The starting design is a 63-residue minibinder that lays a helix and a strand against its target, the bacterial medium/long-chain acyl-CoA thioesterase YigI.

Target sequence: MSETQRHVQPRIASSFKRQRIMDTLGAELVEADAGVVSIRLPFNRSHSQQDGYVHAGIISTIADSACGYAALTLLPESKEVLSIEFKINLLAPAKGEAFVARAEVVRQGRTISVCRAEVDARDGGTETLIATMTATIFAVDKKG

Starting binder: SDNVEELEAQLRDEFEAVMDRAARLAKKTDGVVTVHVKAYAEWDPKNGDKIRLVGMEAEFKVN

The two are predicted to dock like this:
Amino acid sequence: MSETQRHVQPRIASSFKRQRIMDTLGAELVEADAGVVSIRLPFNRSHSQQDGYVHAGIISTIADSACGYAALTLLPESKEVLSIEFKINLLAPAKGEAFVARAEVVRQGRTISVCRAEVDARDGGTETLIATMTATIFAVDKKG
Amino acid sequence: SDNVEELEAQLRDEFEAVMDRAARLAKKTDGVVTVHVKAYAEWDPKNGDKIRLVGMEAEFKVN
């Protein structure tokens, strides 16, 4: 059986590659199309706290980026995005072999998009929901 | 654009500071930590459509 292949829009892939934080973290863009984005973060001890857990700031970064890119998948090439508001619930310690932030656009307006994301910790065959996020993404024109 | 890229970097720095505090709270509790962050910005169409960050609010809740 073939594995499910996810599409990644070239503009999102290019933007993701230019983010130093994602390169430093070793994060991978898994899918980015049609209002849905998934970012995978393999566990790396250099990003963990003394107790072996991934810092909440890292978890929020991949969730927030996933939301912003999710909105961007639905916008013209002439637009950029800013994350101007989010609410995150840290539900469980970030322990696992990998972490996946999956975001989707809940509602797209002319200027404002509302996105939702979930972050799962994966360890063996087990997935644990460790965070949820709702974000407000502001669309602006590229000027420059 | 330069303005938007600069603003994005500024927002990311502010969000990181908030989440660093959230991480410390999460270490001290078995409960859920909720963080709500809002940025306030002004759009200036008279000055090249520049966007300026004018404020930030963060709220933390532990259950």

The binder's first strand pairs with a target strand, with binder V33, V35, V37 and A39 making backbone hydrogen bonds to target L90, I88, F86 and I84, respectively. Alongside it, the first helix rests V4, L7 and L11 on target L82, sets F15 and M19 against target F86, and reaches target H55 with D20. Nothing here is measured in a lab: every structure and every effect comes from computation. Each mutant is made from the working design, the best sequence up to that point.

Problem: What does D20H+K27E+V32A+A39V do to the starting design?

Solution: Predicted affinity decreases sharply. Beforehand, binder D20 and K27 hydrogen-bond from the helix to target H55 and Q49, loop residue V32 leans on target L91, and A39 lies against target I84. The mutant cannot be placed reliably on the target, so its new contacts are unknown, and the loss cannot be assigned to any single mutation. None is kept.

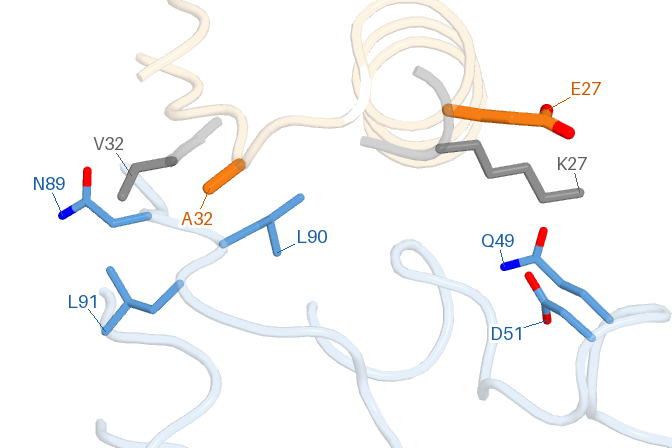
K27E and V32A, overlaid on the earlier pose near target Q49, D51 and L91, with old side chains gray, new ones orange and target residues blue. These views use one predicted model apiece and draw its polar contacts as dashes; the text counts only contacts that most of the models share.

Problem: How does D49P, in the binder's second strand, fare?

Solution: It is computed to be very unfavorable and is dropped. Binder D49 forms a salt bridge with target K143, whereas the mutant has no dependable binding position. Proline removes both the charge and a backbone NH, so the cost may come from the missing bridge, a distorted strand, or both.

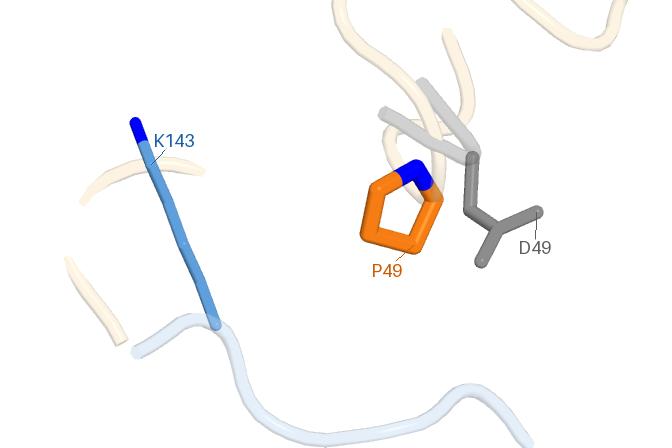
D49P beside target K143.

Problem: What follows from M19A in the first helix?

Solution: Predicted affinity decreases steeply, so methionine stays. Its long, flexible side chain reaches a patch formed by target A56, G57, S60, F86 and I88. With alanine, no convincing complex emerges, probably because a lone methyl group leaves this largely nonpolar space unfilled.

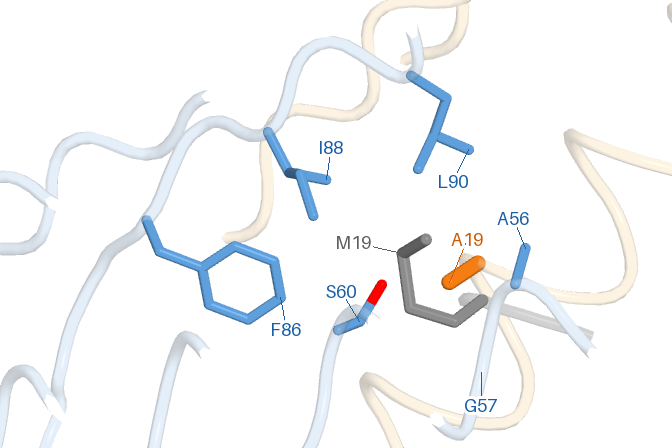
M19A among target A56, G57, S60, F86, I88 and L90.

Problem: Does D20N, which turns an acid on the helix into its amide, make a difference?

Solution: Yes, it is computed to be strongly unfavorable. Binder D20 hydrogen-bonds to target H55, and with asparagine the binder's placement becomes uncertain. The two side chains are nearly the same shape, which suggests that the histidine prefers the carboxylate's charge or its strength as an acceptor. Aspartate remains.

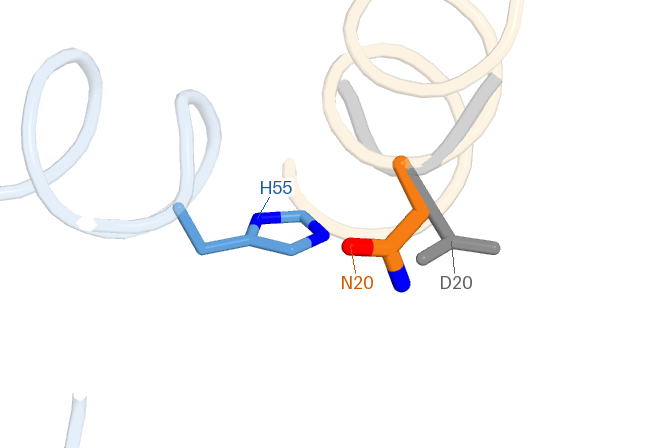
D20N, overlaid on the earlier pose next to target H55.

Problem: What is the effect of V35W in the first strand?

Solution: A large decrease in predicted affinity rules it out. Binder V35 meets target I88 through both backbone and side chain, while the mutant yields no trustworthy arrangement. Valine's compact, branched shape suits a strand, and the bulky indole may not fit while the backbones stay paired.

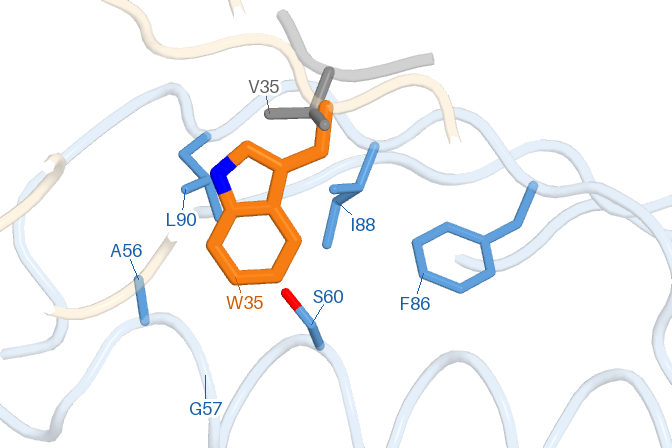
V35W with target A56, G57, S60, F86, I88 and L90.

Problem: Where does E8T, early in the first helix, leave the design?

Solution: Predicted affinity is about the same, and the mutation is not adopted. Binder E8 only grazes target L82, and threonine just brushes target V81 and L82. Elsewhere, binder R12 gains contact with target I21 and a hydrogen bond to target S65, while binder V4 leaves target V140. These shifts may offset one another.

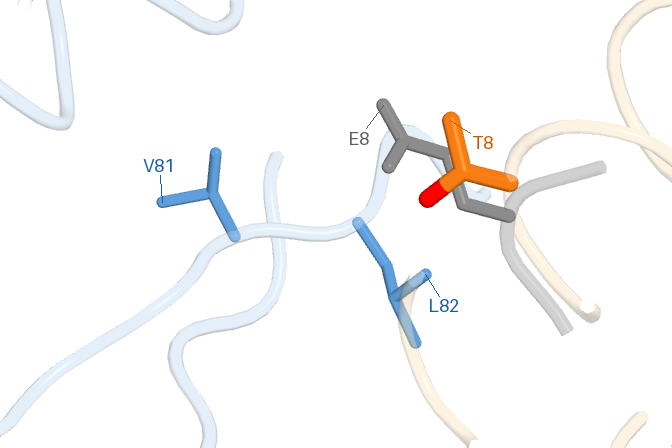
E8T near target V81 and L82.

Problem: And what about E8K at the same position?

Solution: Predicted affinity increases, and this mutant becomes the working design. Where glutamate hardly reached the target, lysine forms a salt bridge with target E80 and lies against target L82, although binder V4 loses its own contact with that leucine. Since threonine also removes the negative charge without benefit, the gain probably comes from what lysine adds: a positive tip on a long hydrocarbon stem.

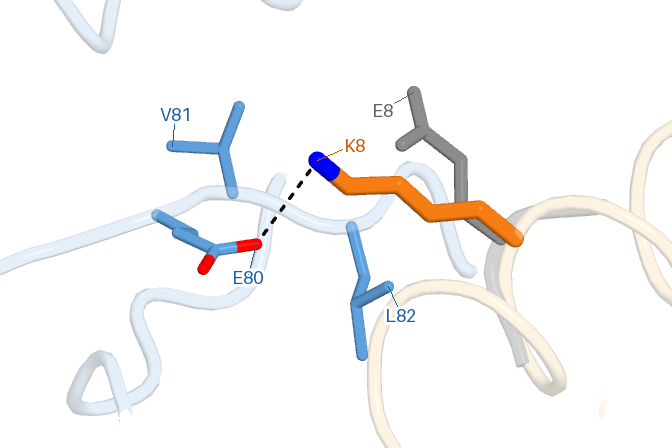
E8K with target E80, V81 and L82.

Problem: How does the new working design respond to A39L in the first strand?

Solution: The mutation is computed to be highly unfavorable and is set aside. Binder A39 pairs its backbone with target I84 and nestles against that residue. Leucine leaves the binder without a well-defined position, so no new contact accounts for the loss, though its branched nonpolar bulk may be awkward here.

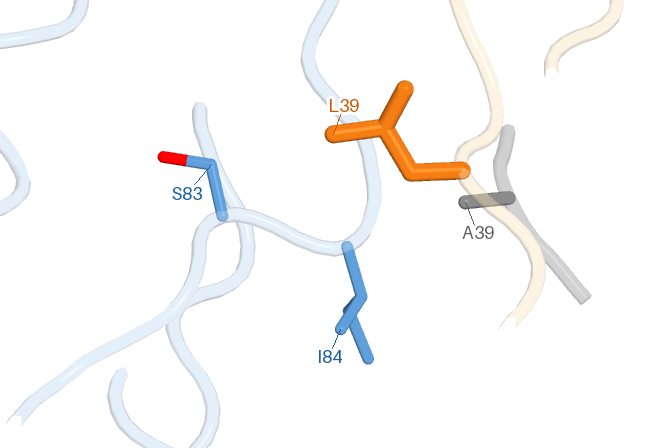
A39L beside target S83 and I84.

Problem: What happens with F15A, midway along the first helix?

Solution: Predicted affinity decreases greatly, and the working design is unchanged. The ring of binder F15 sits against target S83 and F86, whereas the alanine mutant has no reliable fit. As at binder position 19, alanine is probably too short to span the gap between helix and target.

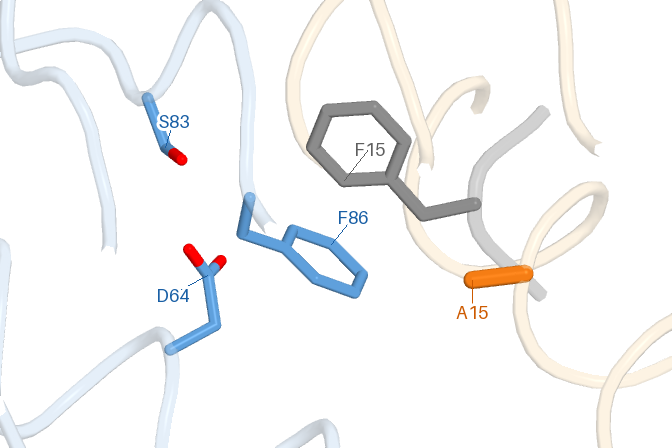
F15A facing target D64, S83 and F86.

Problem: How much does S1E, at the binder's N-terminus, matter?

Solution: It is computed to be very unfavorable, so serine is retained. Binder S1 hydrogen-bonds through its backbone to target E80 and, in the working design, touches target K143. Glutamate holds no lasting contact. Repulsion from target E80 could contribute, but these contacts only partly explain so large an effect at a chain end.

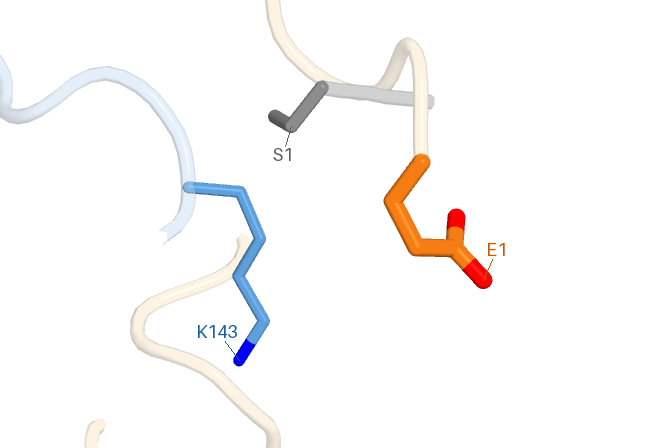
S1E near target K143.

Problem: What is the net result of S1D+F15R+A39N+W43P?

Solution: Predicted affinity is essentially unchanged, and the set is not carried forward. Binder R15 keeps phenylalanine's contact with target F86, adds a salt bridge to target D64, and hydrogen-bonds to the backbone and side chain of target S83. Binder N39 holds target I84 much as alanine does, and P43, like the tryptophan it replaces, makes no steady contact. Meanwhile, binder D1 gives up the bond to target E80 and merely skims target K142 and K143, and binder K8 slips off target L82. Gains at position 15 may be balancing losses elsewhere.

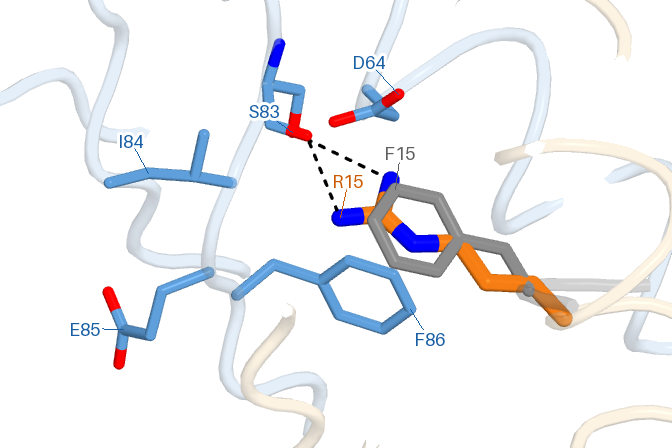
F15R with target D64, S83 and F86.

Problem: Which way does K8D+A22T+K27I+V32I move the design?

Solution: Predicted affinity decreases by a wide margin, and the mutant is discarded. In the working design, binder K8 bridges to target E80 and V32 rests on target L91, while A22 only lightly meets target L90, as K27 does target Q49 and D51. The mutant's placement is unresolved. An acid facing target E80 is a plausible culprit, but K8D is not tested alone.

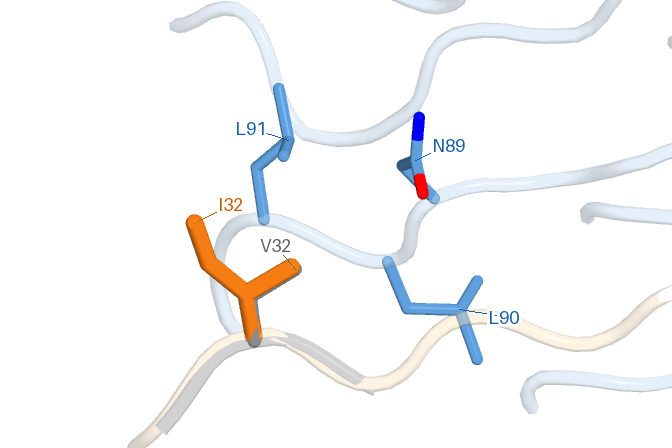
V32I near target N89, L90 and L91.

Problem: What comes of F15Y, which adds a hydroxyl to the ring?

Solution: It is computed to be favorable and joins E8K in the working design. Tyrosine preserves phenylalanine's contacts with target S83 and F86 and adds a hydrogen bond to the backbone of target S83. Taken with the alanine and arginine mutants, this suggests a site suited to a long side chain with a polar end.

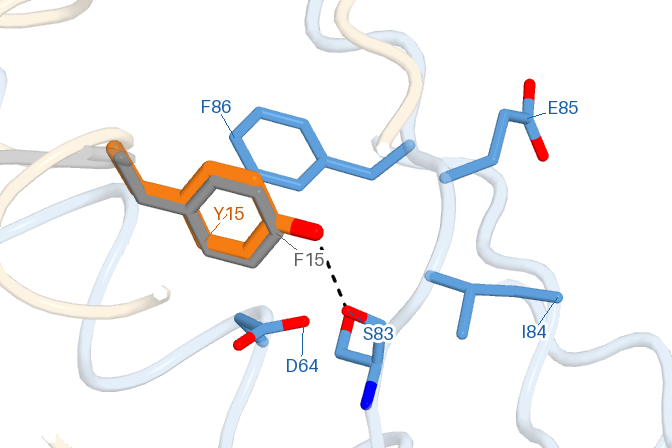
F15Y with target D64, S83 and F86.

Problem: How does K38R, in the first strand, compare?

Solution: Predicted affinity holds about level, so the working design keeps lysine. Either side chain lies against target E85, and no new interaction appears. Both are long and positively charged, which probably makes them interchangeable beside this acid.

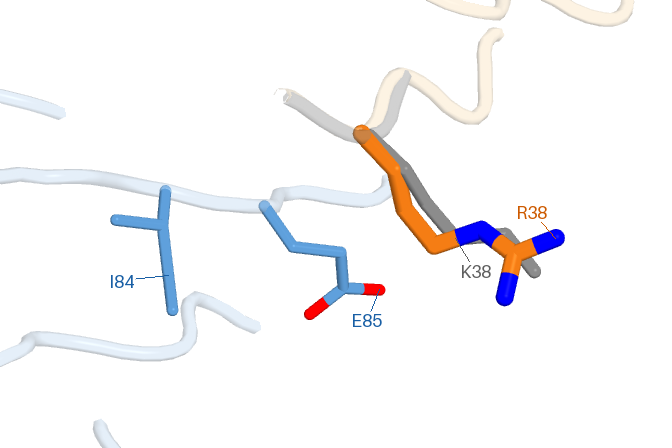
K38R next to target I84 and E85.

Problem: With tyrosine now at binder position 15, what does A39L do?

Solution: Predicted affinity again decreases sharply, and alanine stays. This time leucine is modelled keeping alanine's backbone pairing and contact with target I84, and binder I51 gains contact with target F138. However, binder K8 loses its bridge to target E80, and Y15 its bond to target S83, although binder E5 also escapes the like charge of target E80. Leucine may shift the binder enough to disturb the helix. Size alone seems an incomplete reason, since asparagine is tolerated here in a combined mutant.

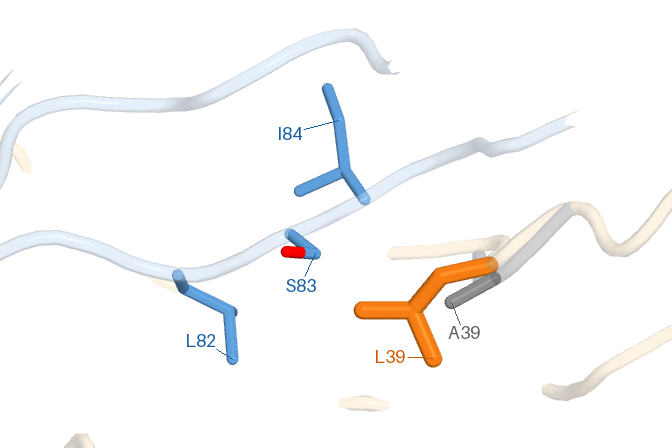
A39L with target L82, S83 and I84.

Problem: What should we expect of K8E+L11H+D20Q+V35M?

Solution: The combination is computed to be strongly unfavorable and is left behind. It replaces the binder's K8 bridge to target E80, the nonpolar L11 on target L82, the D20 bond to target H55, and the V35 side chain against target I88. No credible complex remains to inspect. Any of these mutations could hurt, and their shares cannot be separated.

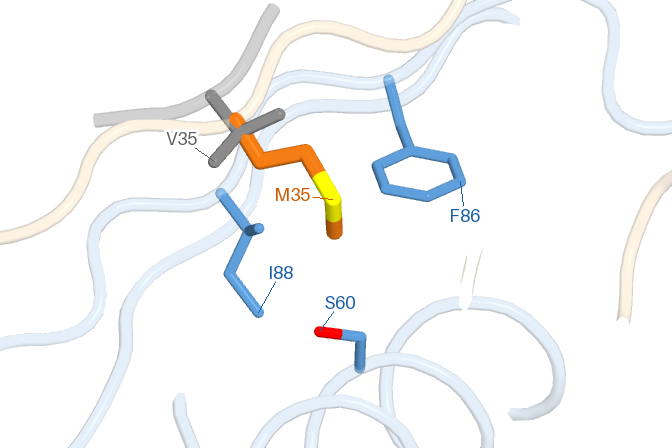
V35M near target S60, F86 and I88.

Problem: What does one extra carbon do in V35I?

Solution: It brings a large decrease in predicted affinity, so valine is kept. Isoleucine maintains the backbone pairing and side-chain contact with target I88 and also reaches target L90. Yet binder M19 loses target G57, and binder D20 its hydrogen bond to target H55. Added bulk may crowd the neighboring helix, a reading that also fits the tryptophan and methionine mutants.

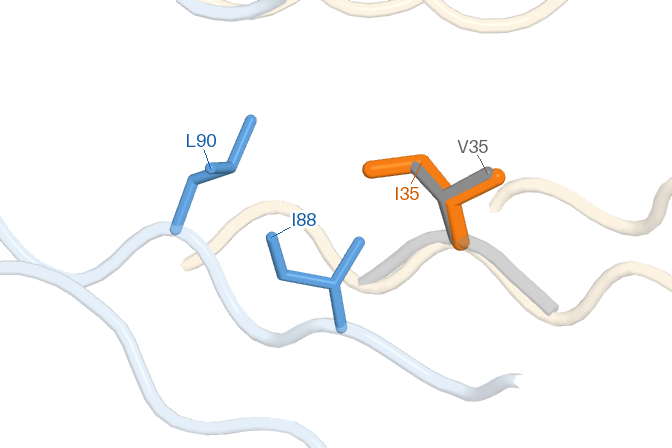
V35I against target I88 and L90.

Problem: How does V37H, further along that strand, turn out?

Solution: It is computed to be highly unfavorable and is not retained. Like valine, histidine pairs with and lies against target F86. Binder Y15, however, leaves target S83 to touch target D64 and hydrogen-bond to the backbone of target S60 and T61, and binder M19 loses target A56. The larger, polar ring appears to rearrange its neighbors, and the new bonds seem not to compensate.

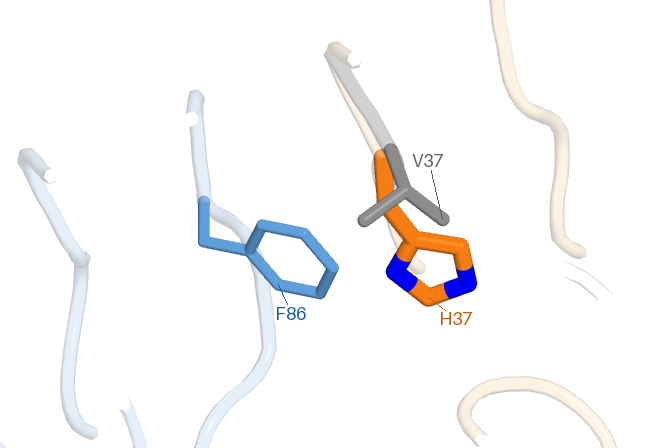
V37H beside target F86.

Problem: What is the outcome of V32P+K38R+A41L+K50R?

Solution: Predicted affinity increases, and all four mutations enter the working design. In the binder's loop, P32 trades valine's firmer contact with target L91 for a light touch on target L90 and L91. In the first strand, L41 just reaches target L82 and I84, where alanine had no steady contact, and R38 stays against target E85. Neither lysine nor arginine at binder position 50 consistently engages the target. Proline may stiffen the loop and leucine may extend the nonpolar surface, but the contacts do not clearly explain the gain. Only K38R has been tried alone, with a neutral result.

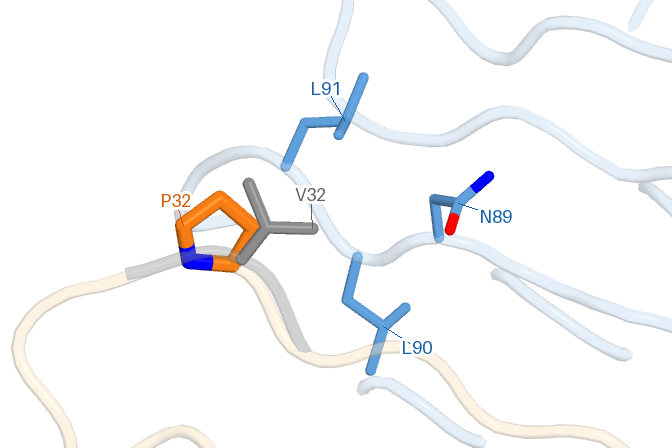
V32P near target N89, L90 and L91.

The best design overall carries E8K+F15Y+V32P+K38R+A41L+K50R. Its predicted affinity is far above that of the start, and its interface is modelled with confidence.

Final binder: SDNVEELKAQLRDEYEAVMDRAARLAKKTDGPVTVHVRAYLEWDPKNGDRIRLVGMEAEFKVN

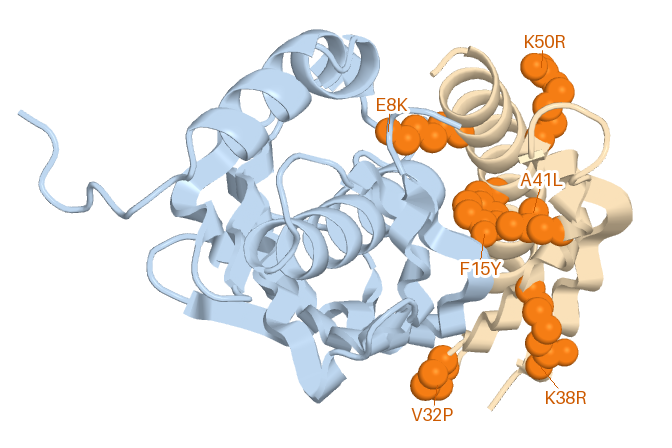
The whole final complex, with the target pale blue, the binder pale orange and side chains that differ from the start as orange spheres.

The predictions favor a binder that pairs a strand with target I84 through L90 and keeps compact side chains along it: valine at binder positions 35 and 37, and alanine at 39. On the binder's helix, they favor lysine at 8 for target E80, tyrosine at 15 to cover target F86 and bond to the backbone of target S83, a long nonpolar methionine at 19 for the patch around target G57 and I88, and aspartate at 20 for target H55. Binder L7 and L11 remain as nonpolar cover for target L82, though neither is tested alone.

The same predictions argue against trimming binder positions 15 or 19 to alanine, neutralizing 20, or placing glutamate at 1 or proline at 49. They also disfavor larger side chains at 35, histidine at 37 and leucine at 39, which can leave the strand paired while costing the helix its own contacts with the target.